The target was a C-type lectin domain-containing protein from Daphnia pulex, possibly a single domain of it.

Target sequence: MSNVACEGSMGPANTCLKVKKVCYCYVKTQLSWAKANDYCNTYDMKLLSIKTQSVQNDVSDILMPLVLGYPISKQIGVWTSGAYNTGQKGFAWLEPFTFVNWFYGEPNTGISNPCVRIVPESMSDAKWATLPCDQWLPFICEKN

Starting nanobody (VHH) binder, numbered sequentially: EVQLVESGGGLVQAGGSLRLSCVASGISIEDDAMAWYRQPPGNERDWVATISEDTTLYADSVKGRFTVSRDNAKNTLYLQMNSLEPEDTATYYCWDIEDRIWGQGTLVTVSS

Backbone model:
């Protein structure tokens, strides 16, 4: 009946939840960072940004439901909108990072062209890490 | 004072049913993203189900047997548990994702 949780439904393969009026959609199709970003924009959405502790908490709480109960040890992570921006000389969403939640030892300074993914560390904690932006990962789109 | 109070737990035979309630006071849970978790004896809390507006999601282990619902008039979240198995034995907690509030838990024991 009302299985359309969020406006701009992204098709049957995607899982969406709304928290605090933000729609978060998990897309299991694995794409490079750039193609994942384009995919979100096609549906008038954006790759996930985690700009505050409040959003970090919300995302951590819904990550497991969004990935549909896969064991945490098998989660390779999902793309966010975060990437190294040479013009801003640092990691950024659209704007430079101020809040961060890096996994121990991250970001990896040895990666050329790094993009930011989140990975579950536990049932309620999702830490940030980097991979080369040309790696293929599933991702989360958001819409306010 | 803001709180969530679970009830409806108890001892039940395998194959039986229970309905848990989570009554909220001091806040409205209408349209909040809400979840049920359970903590088996000696283990970590496991996710059971999430509801946001009309979307419901379930862990694979309970899908088809458990149903989450809410009654906004009573400010109450429900978990209907059918075809209970001994592996469902746990303390069940409701969680308000948006206000970040745990209930105190209600114990469910499923005997063979």
């Amino acid at each position: 009946m009302s299985n359309v949780a969020c406006e701009g439904s992204m098709g049957p393969a995607n899982t969406c939840l709304k928290v605090k009026k933000v729609c978060y959609c998990y897309v299991k199709t694995q794409l490079s960072w750039a193609k994942a970003n384009d995919y979100c924009n096609t549906y008038d959405m954006k790759l996930l940004s985690i700009k505050t502790q409040s959003v970090q908490n919300d995302v951590s709480d819904i990550l497991m439901p969004l990935v549909l109960g896969y064991p945490i040890s098998k989660q390779i992570g999902v793309w966010t909108s975060g990437a190294y921006n040479t013009g801003q000389k640092g990691f950024a969403w659209l704007e430079p990072f101020t809040f961060v939640n890096w996994f121990y030892g991250e970001p990896n300074t040895g990666i050329s062209n790094p993009c930011v993914r989140i990975v579950p560390e536990s049932m309620s904690d999702a830490k940030w890490a980097t991979l080369p932006c040309d790696q293929w990962l599933p991702f989360i789109c958001e819409k306010n | 004072e803001v709180q969530l109070v679970e009830s409806g737990g108890g001892l039940v035979q395998a194959g039986g049913s229970l309905r848990l309630s989570c009554v909220a006071s001091g806040i409205s849970i209408e349209d909040d993203a809400m979840a049920w978790y359970r903590q088996p004896p000696g283990n970590e809390r496991d996710w059971v189900a999430t509801i946001s507006e009309d979307t419901t999601l379930y862990a694979d282990s309970v899908k088809g047997r458990f149903t989450v619902s809410r009654d906004n008039a009573k400010n109450t979240l429900y978990l209907q548990m059918n075809s209970l198995e001994p592996e469902d034995t746990a303390t069940y907690y409701c969680w308000d994702i948006e206000d970040r509030i745990w209930g105190q838990g209600t114990l469910v024991t499923v005997s063979s």

All structures and binding effects described here were computed, not measured.

The first round introduced p.Glu98Trp in the binder's CDR3, where the glutamate packed against target Val19 and Lys20 and hydrogen-bonded to the Lys20 backbone. The substitution was predicted to make the nanobody bind far worse than the starting design, which remained the baseline. No reliable pose emerged. A bulky indole probably could not replace a carboxylate as a partner for that backbone.

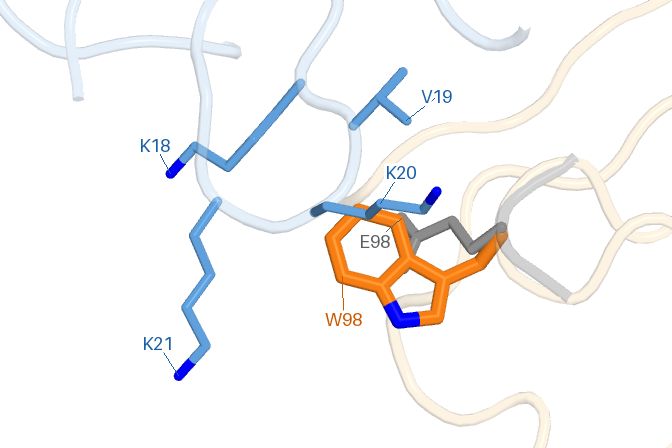
The p.Glu98Trp variant laid onto the baseline pose near target Lys18 to Lys21, with the old side chain gray, the new one orange and target residues blue. Only one of the repeated predictions is pictured each time, with dashes for its possible hydrogen bonds; the discussion ignores those that don't recur across predictions.

Round 2 applied p.Thr55Arg to a CDR2 threonine resting on Leu17, in a strand of the target. The computed call was far worse, and the complex could not be placed with confidence. A long, charged side chain may have been a poor fit against this leucine.

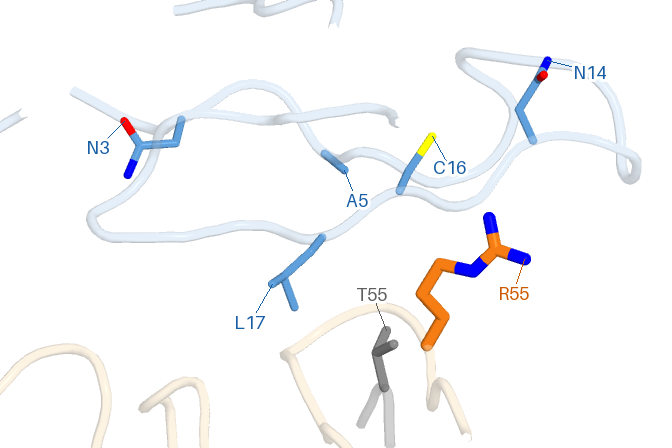
The p.Thr55Arg substitution beside target Cys16 and Leu17.

Round 3 combined p.Asp54Glu in CDR2 with p.Arg100Asn in CDR3. Asp54 only grazed target Ser2, whereas Arg100 packed on Asn57 and formed a salt bridge with Asp61 in a target helix. With both introduced, the nanobody became a far weaker predicted binder, lacking a dependable pose. Loss of the salt bridge was a plausible cause, although the substitutions were not separated.

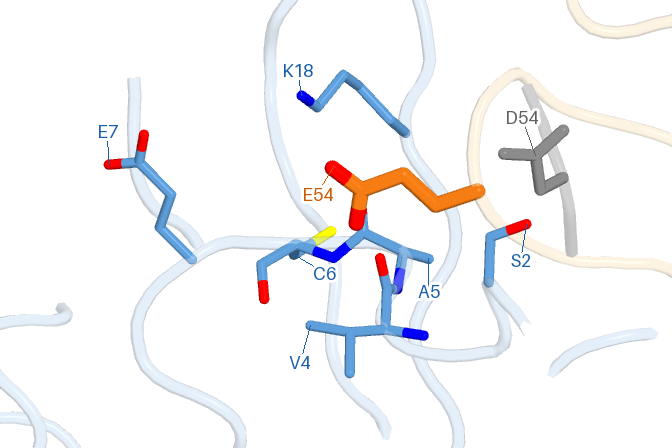
The p.Asp54Glu substitution laid onto the baseline pose near target Ser2, Glu7 and Lys18.

In round 4, p.Ser52Glu replaced a CDR2 serine that hydrogen-bonded to the backbone of target Lys18. This made modelled binding far worse and left the pose unresolved. A hydroxyl so close to the target's main chain probably left little room for a longer, charged group.

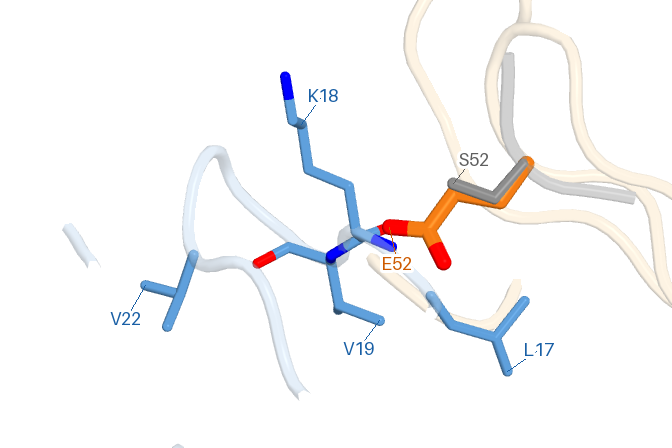
The p.Ser52Glu variant laid onto the baseline pose near target Leu17, Lys18 and Val19.

Round 5 paired p.Glu53Thr in CDR2 with p.Ile97Val in CDR3. Glu53 formed a salt bridge with target Lys18, and Ile97 lay against Asp61. The prediction for the pair was far worse, with no trustworthy arrangement of the chains. Threonine lacked the charge for the bridge and valine offered less packing surface, so either could have contributed.

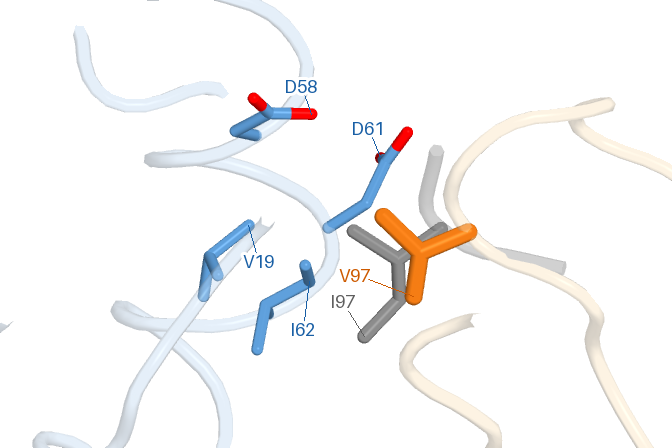
The p.Ile97Val substitution near target Val19, Asp61 and Ile62.

Round 6 tested p.Ser52Asn with p.Asp54Glu, changing the serine bonded to the target's Lys18 backbone and the aspartate that brushed Ser2. Once these were in place, the nanobody was expected to bind far more weakly, and its position was uncertain. Asparagine can donate a hydrogen bond, but, as with glutamate, its extra size may have mattered at position 52. The share due to Glu54 was unknown.

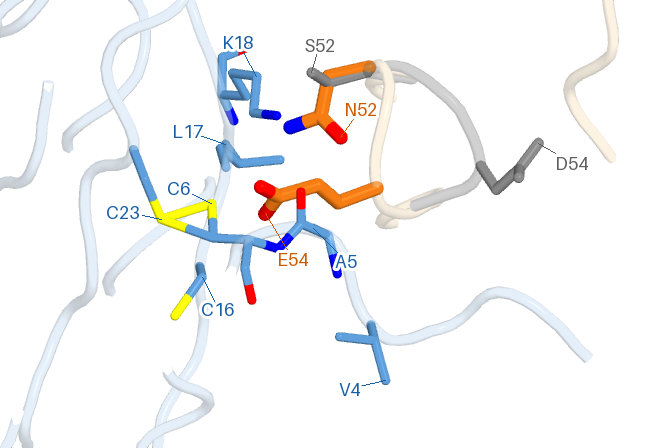
The p.Ser52Asn and p.Asp54Glu pair laid onto the baseline pose near target Cys6, Leu17 and Lys18.

Round 7 introduced p.Thr55Val and p.Leu57Asn in CDR2. Both original residues touched target Leu17, and Leu57 also reached Thr15 and the helical Pro65. The pair made predicted binding far worse and yielded no convincing complex. Valine kept threonine's shape without its hydroxyl, while asparagine put a polar amide on a largely nonpolar patch; either change might have been costly.

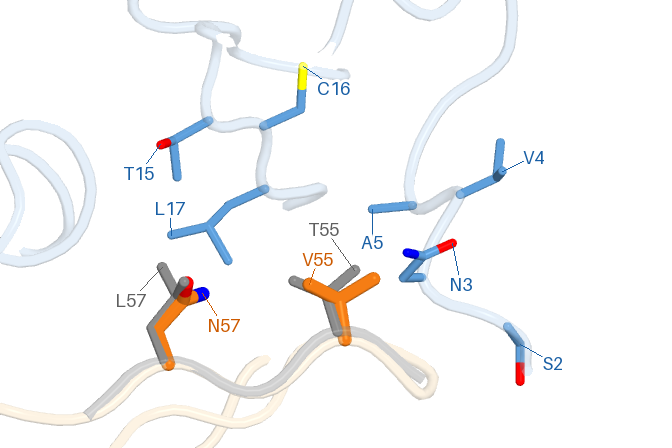
The p.Thr55Val and p.Leu57Asn pair laid onto the baseline pose near target Thr15, Cys16 and Leu17.

In round 8, p.Asp54His and p.Arg100Trp altered the binder's light contact with target Ser2 and its salt bridge to Asp61. The computed verdict was far worse, without a credible pose. Tryptophan could not supply arginine's positive charge, which again suggested a role for the bridge, though the histidine was not tested alone.

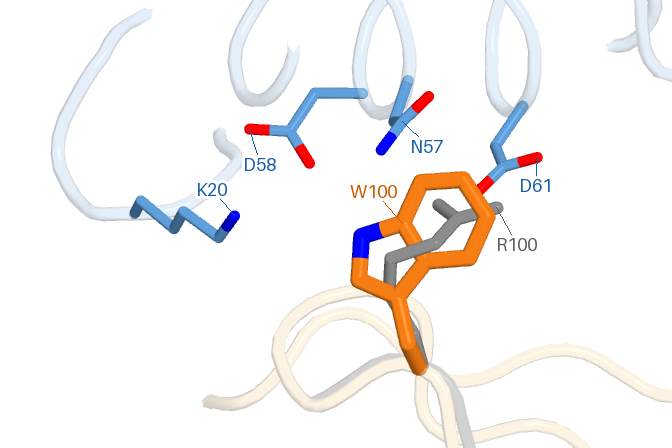
The p.Arg100Trp substitution laid onto the baseline pose near target Asn57, Asp58 and Asp61.

Round 9 joined p.Thr55Met, at the contact with target Leu17, to p.Glu98Tyr, at the contact with Val19 and Lys20. Carrying both, the nanobody became a far weaker binder in the model and found no well-defined position. Tyrosine, like tryptophan, replaced the carboxylate with a ring, and methionine, like arginine and valine, removed the hydroxyl at 55. Both explanations remained possible.

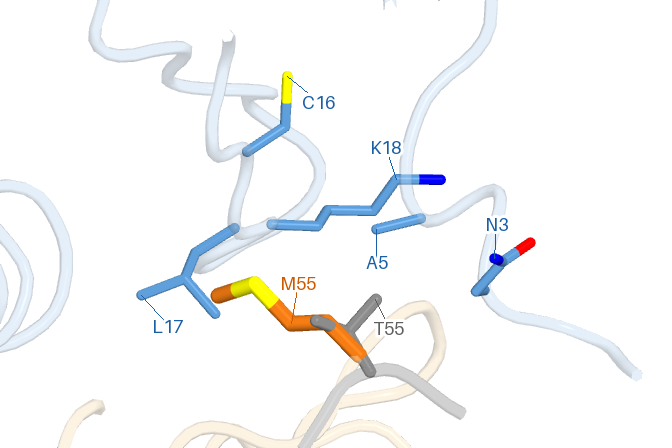
The p.Thr55Met substitution laid onto the baseline pose near target Cys16, Leu17 and Lys18.

Round 10 made p.Ser52Arg and p.Asp54Ala, where the serine bonded to the target's Lys18 backbone and the aspartate scarcely reached Ser2. These were predicted to make binding far worse, and no pose could be trusted. The result fitted a need for a small residue at 52, without revealing the effect of Ala54.

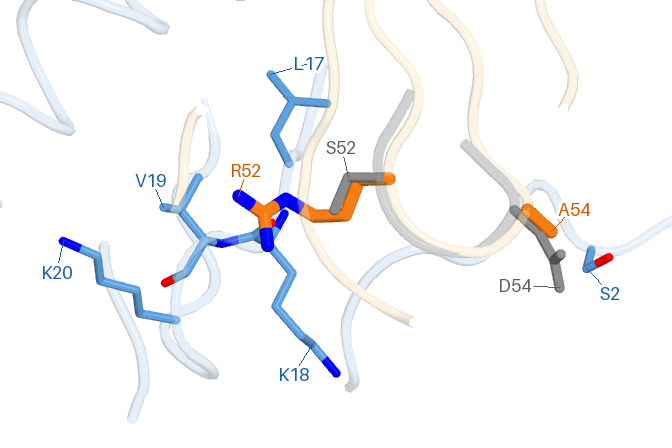
The p.Ser52Arg and p.Asp54Ala pair laid onto the baseline pose near target Ser2, Leu17 and Lys18.

Round 11 examined p.Leu57Tyr alone, at the binder leucine that spanned target Thr15, Leu17 and Pro65. The modelled call was far worse, with the docking left uncertain. The space between strand and helix appeared to suit a branched aliphatic side chain better than a larger, rigid ring with a polar tip.

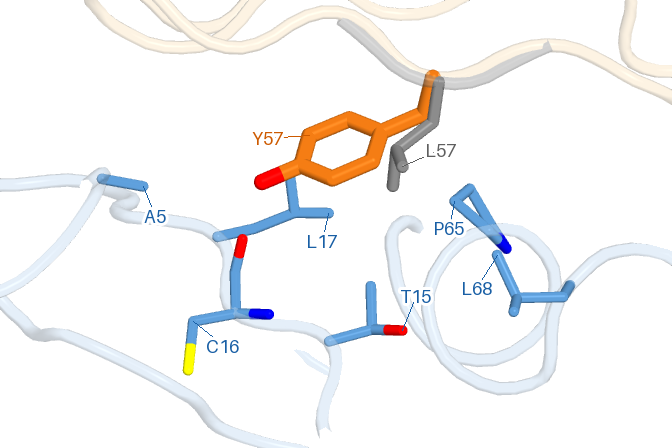
The p.Leu57Tyr variant laid onto the baseline pose near target Thr15, Leu17 and Pro65.

In round 12, p.Thr50Asn changed another CDR2 threonine that packed on target Leu17. With it introduced, the nanobody became a far weaker predicted binder and had no reliable pose. The more polar amide probably lost the nonpolar contact that threonine's methyl group could offer.

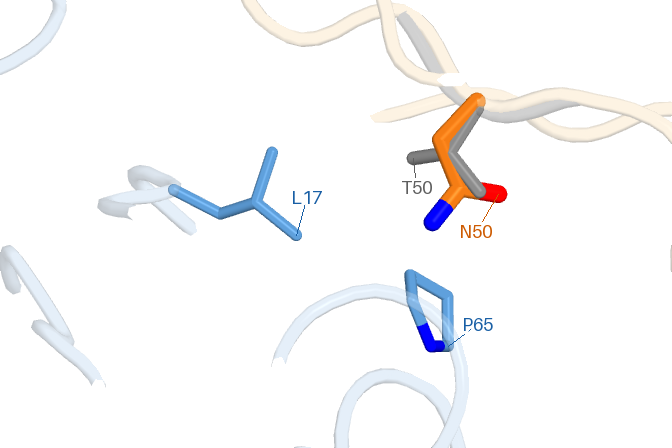
The p.Thr50Asn variant laid onto the baseline pose near target Leu17 and Pro65.

Round 13 combined p.Leu57Tyr with p.Arg100Gln, altering the packing on target Thr15, Leu17 and Pro65 along with the contacts to Asn57 and Asp61. Together they made computed binding far worse, again without a settled complex. Tyr57 had been damaging alone, so this said little about the neutral glutamine.

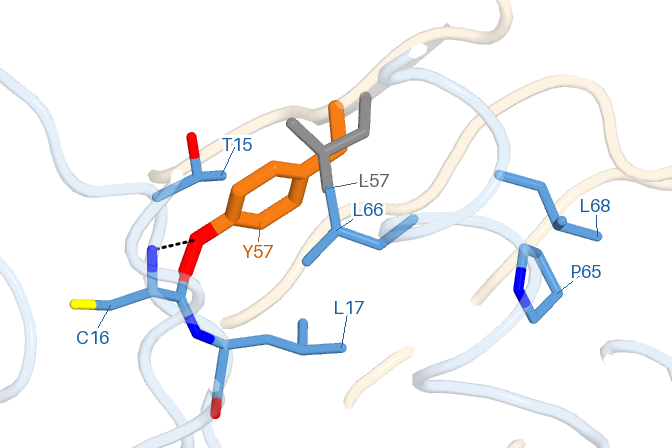
The p.Leu57Tyr substitution near target Thr15, Leu17, Pro65 and Leu66.

Round 14 applied p.Ile97Pro and p.Arg100Gly to the CDR3 residues that respectively packed on and ion-paired with target Asp61. The predicted outcome was far worse, and the binder could not be confidently positioned. Proline restricts the backbone, and glycine loosens it while offering no side chain, so the loop may have lost both its shape and its hold on the helix.

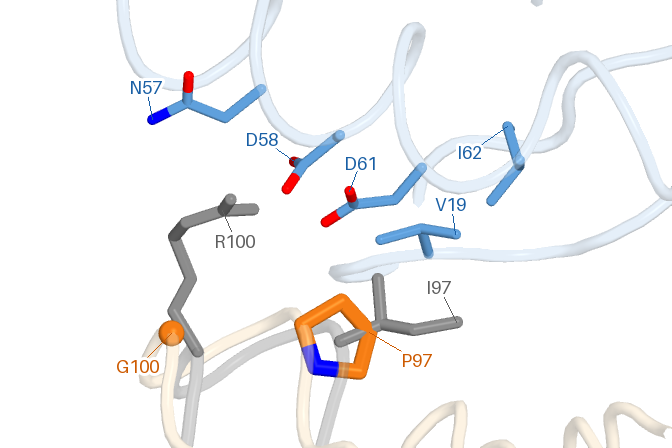
The p.Ile97Pro and p.Arg100Gly pair laid onto the baseline pose near target Val19, Asn57 and Asp61.

Round 15 introduced p.Glu98Asp at the glutamate that packed on target Val19 and Lys20 and bonded to the Lys20 backbone. Once it was introduced, the nanobody became a tighter predicted binder, and this variant became the baseline. Asp98 kept the hydrogen bond and the packing on Lys20, while binder Ile97 took over the contact with Val19. Elsewhere, binder Trp95 lost its hydrogen bond to target Asp61, and binder Asp54 came close to the like-charged target Glu7. The shorter side chain probably preserved the carboxylate's role while letting CDR3 sit more snugly, outweighing those costs.

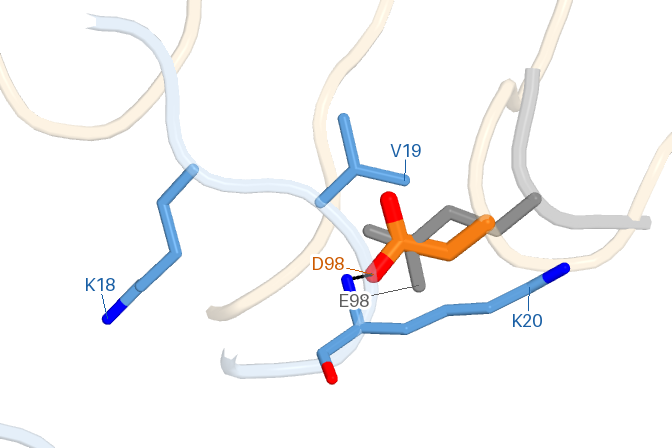
The p.Glu98Asp substitution beside target Lys18, Val19 and Lys20.

Round 16 tested p.Asp98Val and p.Arg100Leu on the new baseline, replacing the binder's partners for the target's Lys20 backbone and Asp61 carboxylate. They were predicted to make it bind far worse, and no dependable pose remained. Neither nonpolar side chain could form a hydrogen bond or salt bridge, which likely explained the decline, though their separate effects were unknown.

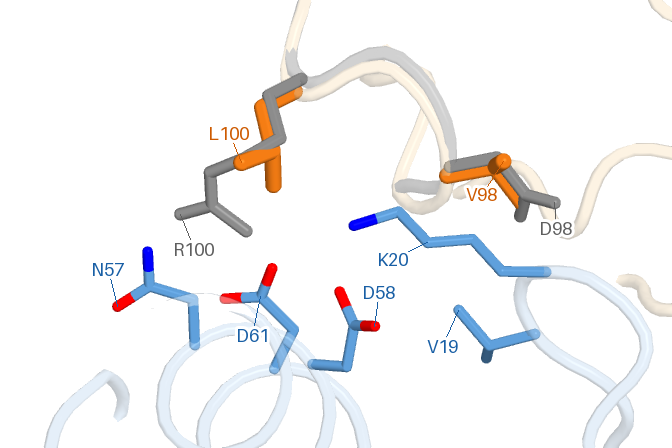
The p.Asp98Val and p.Arg100Leu pair laid onto the baseline pose near target Lys20, Asn57 and Asp61.

Round 17 made p.Asp31Tyr and p.Ala33Gly in CDR1. Asp31 had no persistent contact with the target, and Ala33 only brushed Lys18 and Val19. The computed call was far worse, with an indeterminate pose. Such sparse contacts did not explain the result; a change in loop conformation was one possibility.

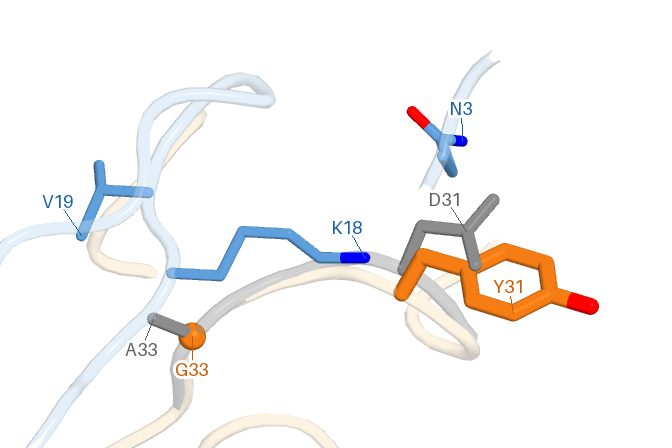
The p.Asp31Tyr and p.Ala33Gly pair laid onto the baseline pose near target Asn3, Lys18 and Val19.

Round 18 paired p.Asp54Gly with p.Tyr58Val in CDR2. Asp54 lay near the negative charge of target Glu7, and Tyr58 made marginal contact with Leu68. With both introduced, the nanobody became a tighter binder in the prediction, and they were retained. Gly54 only skimmed Glu7, Val58 had no lasting target contact, and the binder's framework Trp47 gained packing on target Met123. Relief of charge repulsion and the added packing were plausible reasons, but neither substitution could be credited alone.

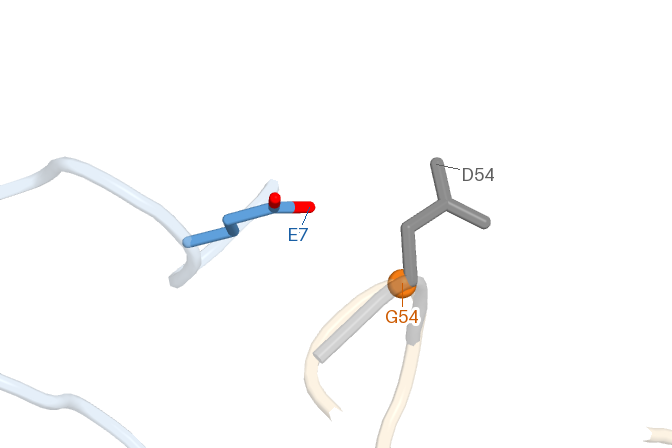
The p.Asp54Gly substitution beside target Glu7.

The best design overall carried p.Asp54Gly, p.Tyr58Val and p.Glu98Asp. It was predicted to bind far better than the starting nanobody, and its interface was modelled with confidence.

Final sequence: EVQLVESGGGLVQAGGSLRLSCVASGISIEDDAMAWYRQPPGNERDWVATISEGTTLVADSVKGRFTVSRDNAKNTLYLQMNSLEPEDTATYYCWDIDDRIWGQGTLVTVSS

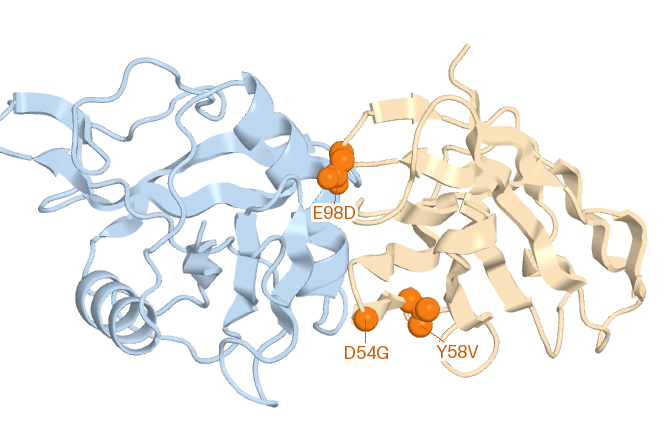
The whole final complex, with the target pale blue, the binder pale orange and the side chains that differ from the start as orange spheres.

The predictions favored a binder that gripped both the target's Thr15 to Val19 strand and the nearby helical surface. Along the strand and adjoining loops, small hydroxyl residues and acids provided the polar contacts. Binder Ser52 bonded to the Lys18 backbone and Thr55 to the Cys16 backbone, and both packed on Leu17. Binder Glu53 formed a salt bridge with Lys18 and bonded to the backbone of Cys6 and Glu7. At binder position 98, a short acid was preferred, bonding to the Lys20 backbone and, in the final design, packing on Val19 and Lys20.

Toward the helices, the models favored nonpolar packing and a positive charge. Binder Leu57 covered target Thr15, Leu17, Pro65 and Leu66, Trp47 lay on Pro65, Leu68 and Met123, and Ile97 spanned Val19 and Asp61. Arg100 packed on target Asn57 and paired with Asp61, although it was only ever replaced alongside other substitutions.

Single substitutions in the binder argued against Asn50, Glu52, Arg55, Tyr57 and Trp98. Combined substitutions suggested, less firmly, avoiding other larger residues at 52, loss of charge at 53 or 100, the paired CDR1 changes, and an acid at 54 facing target Glu7.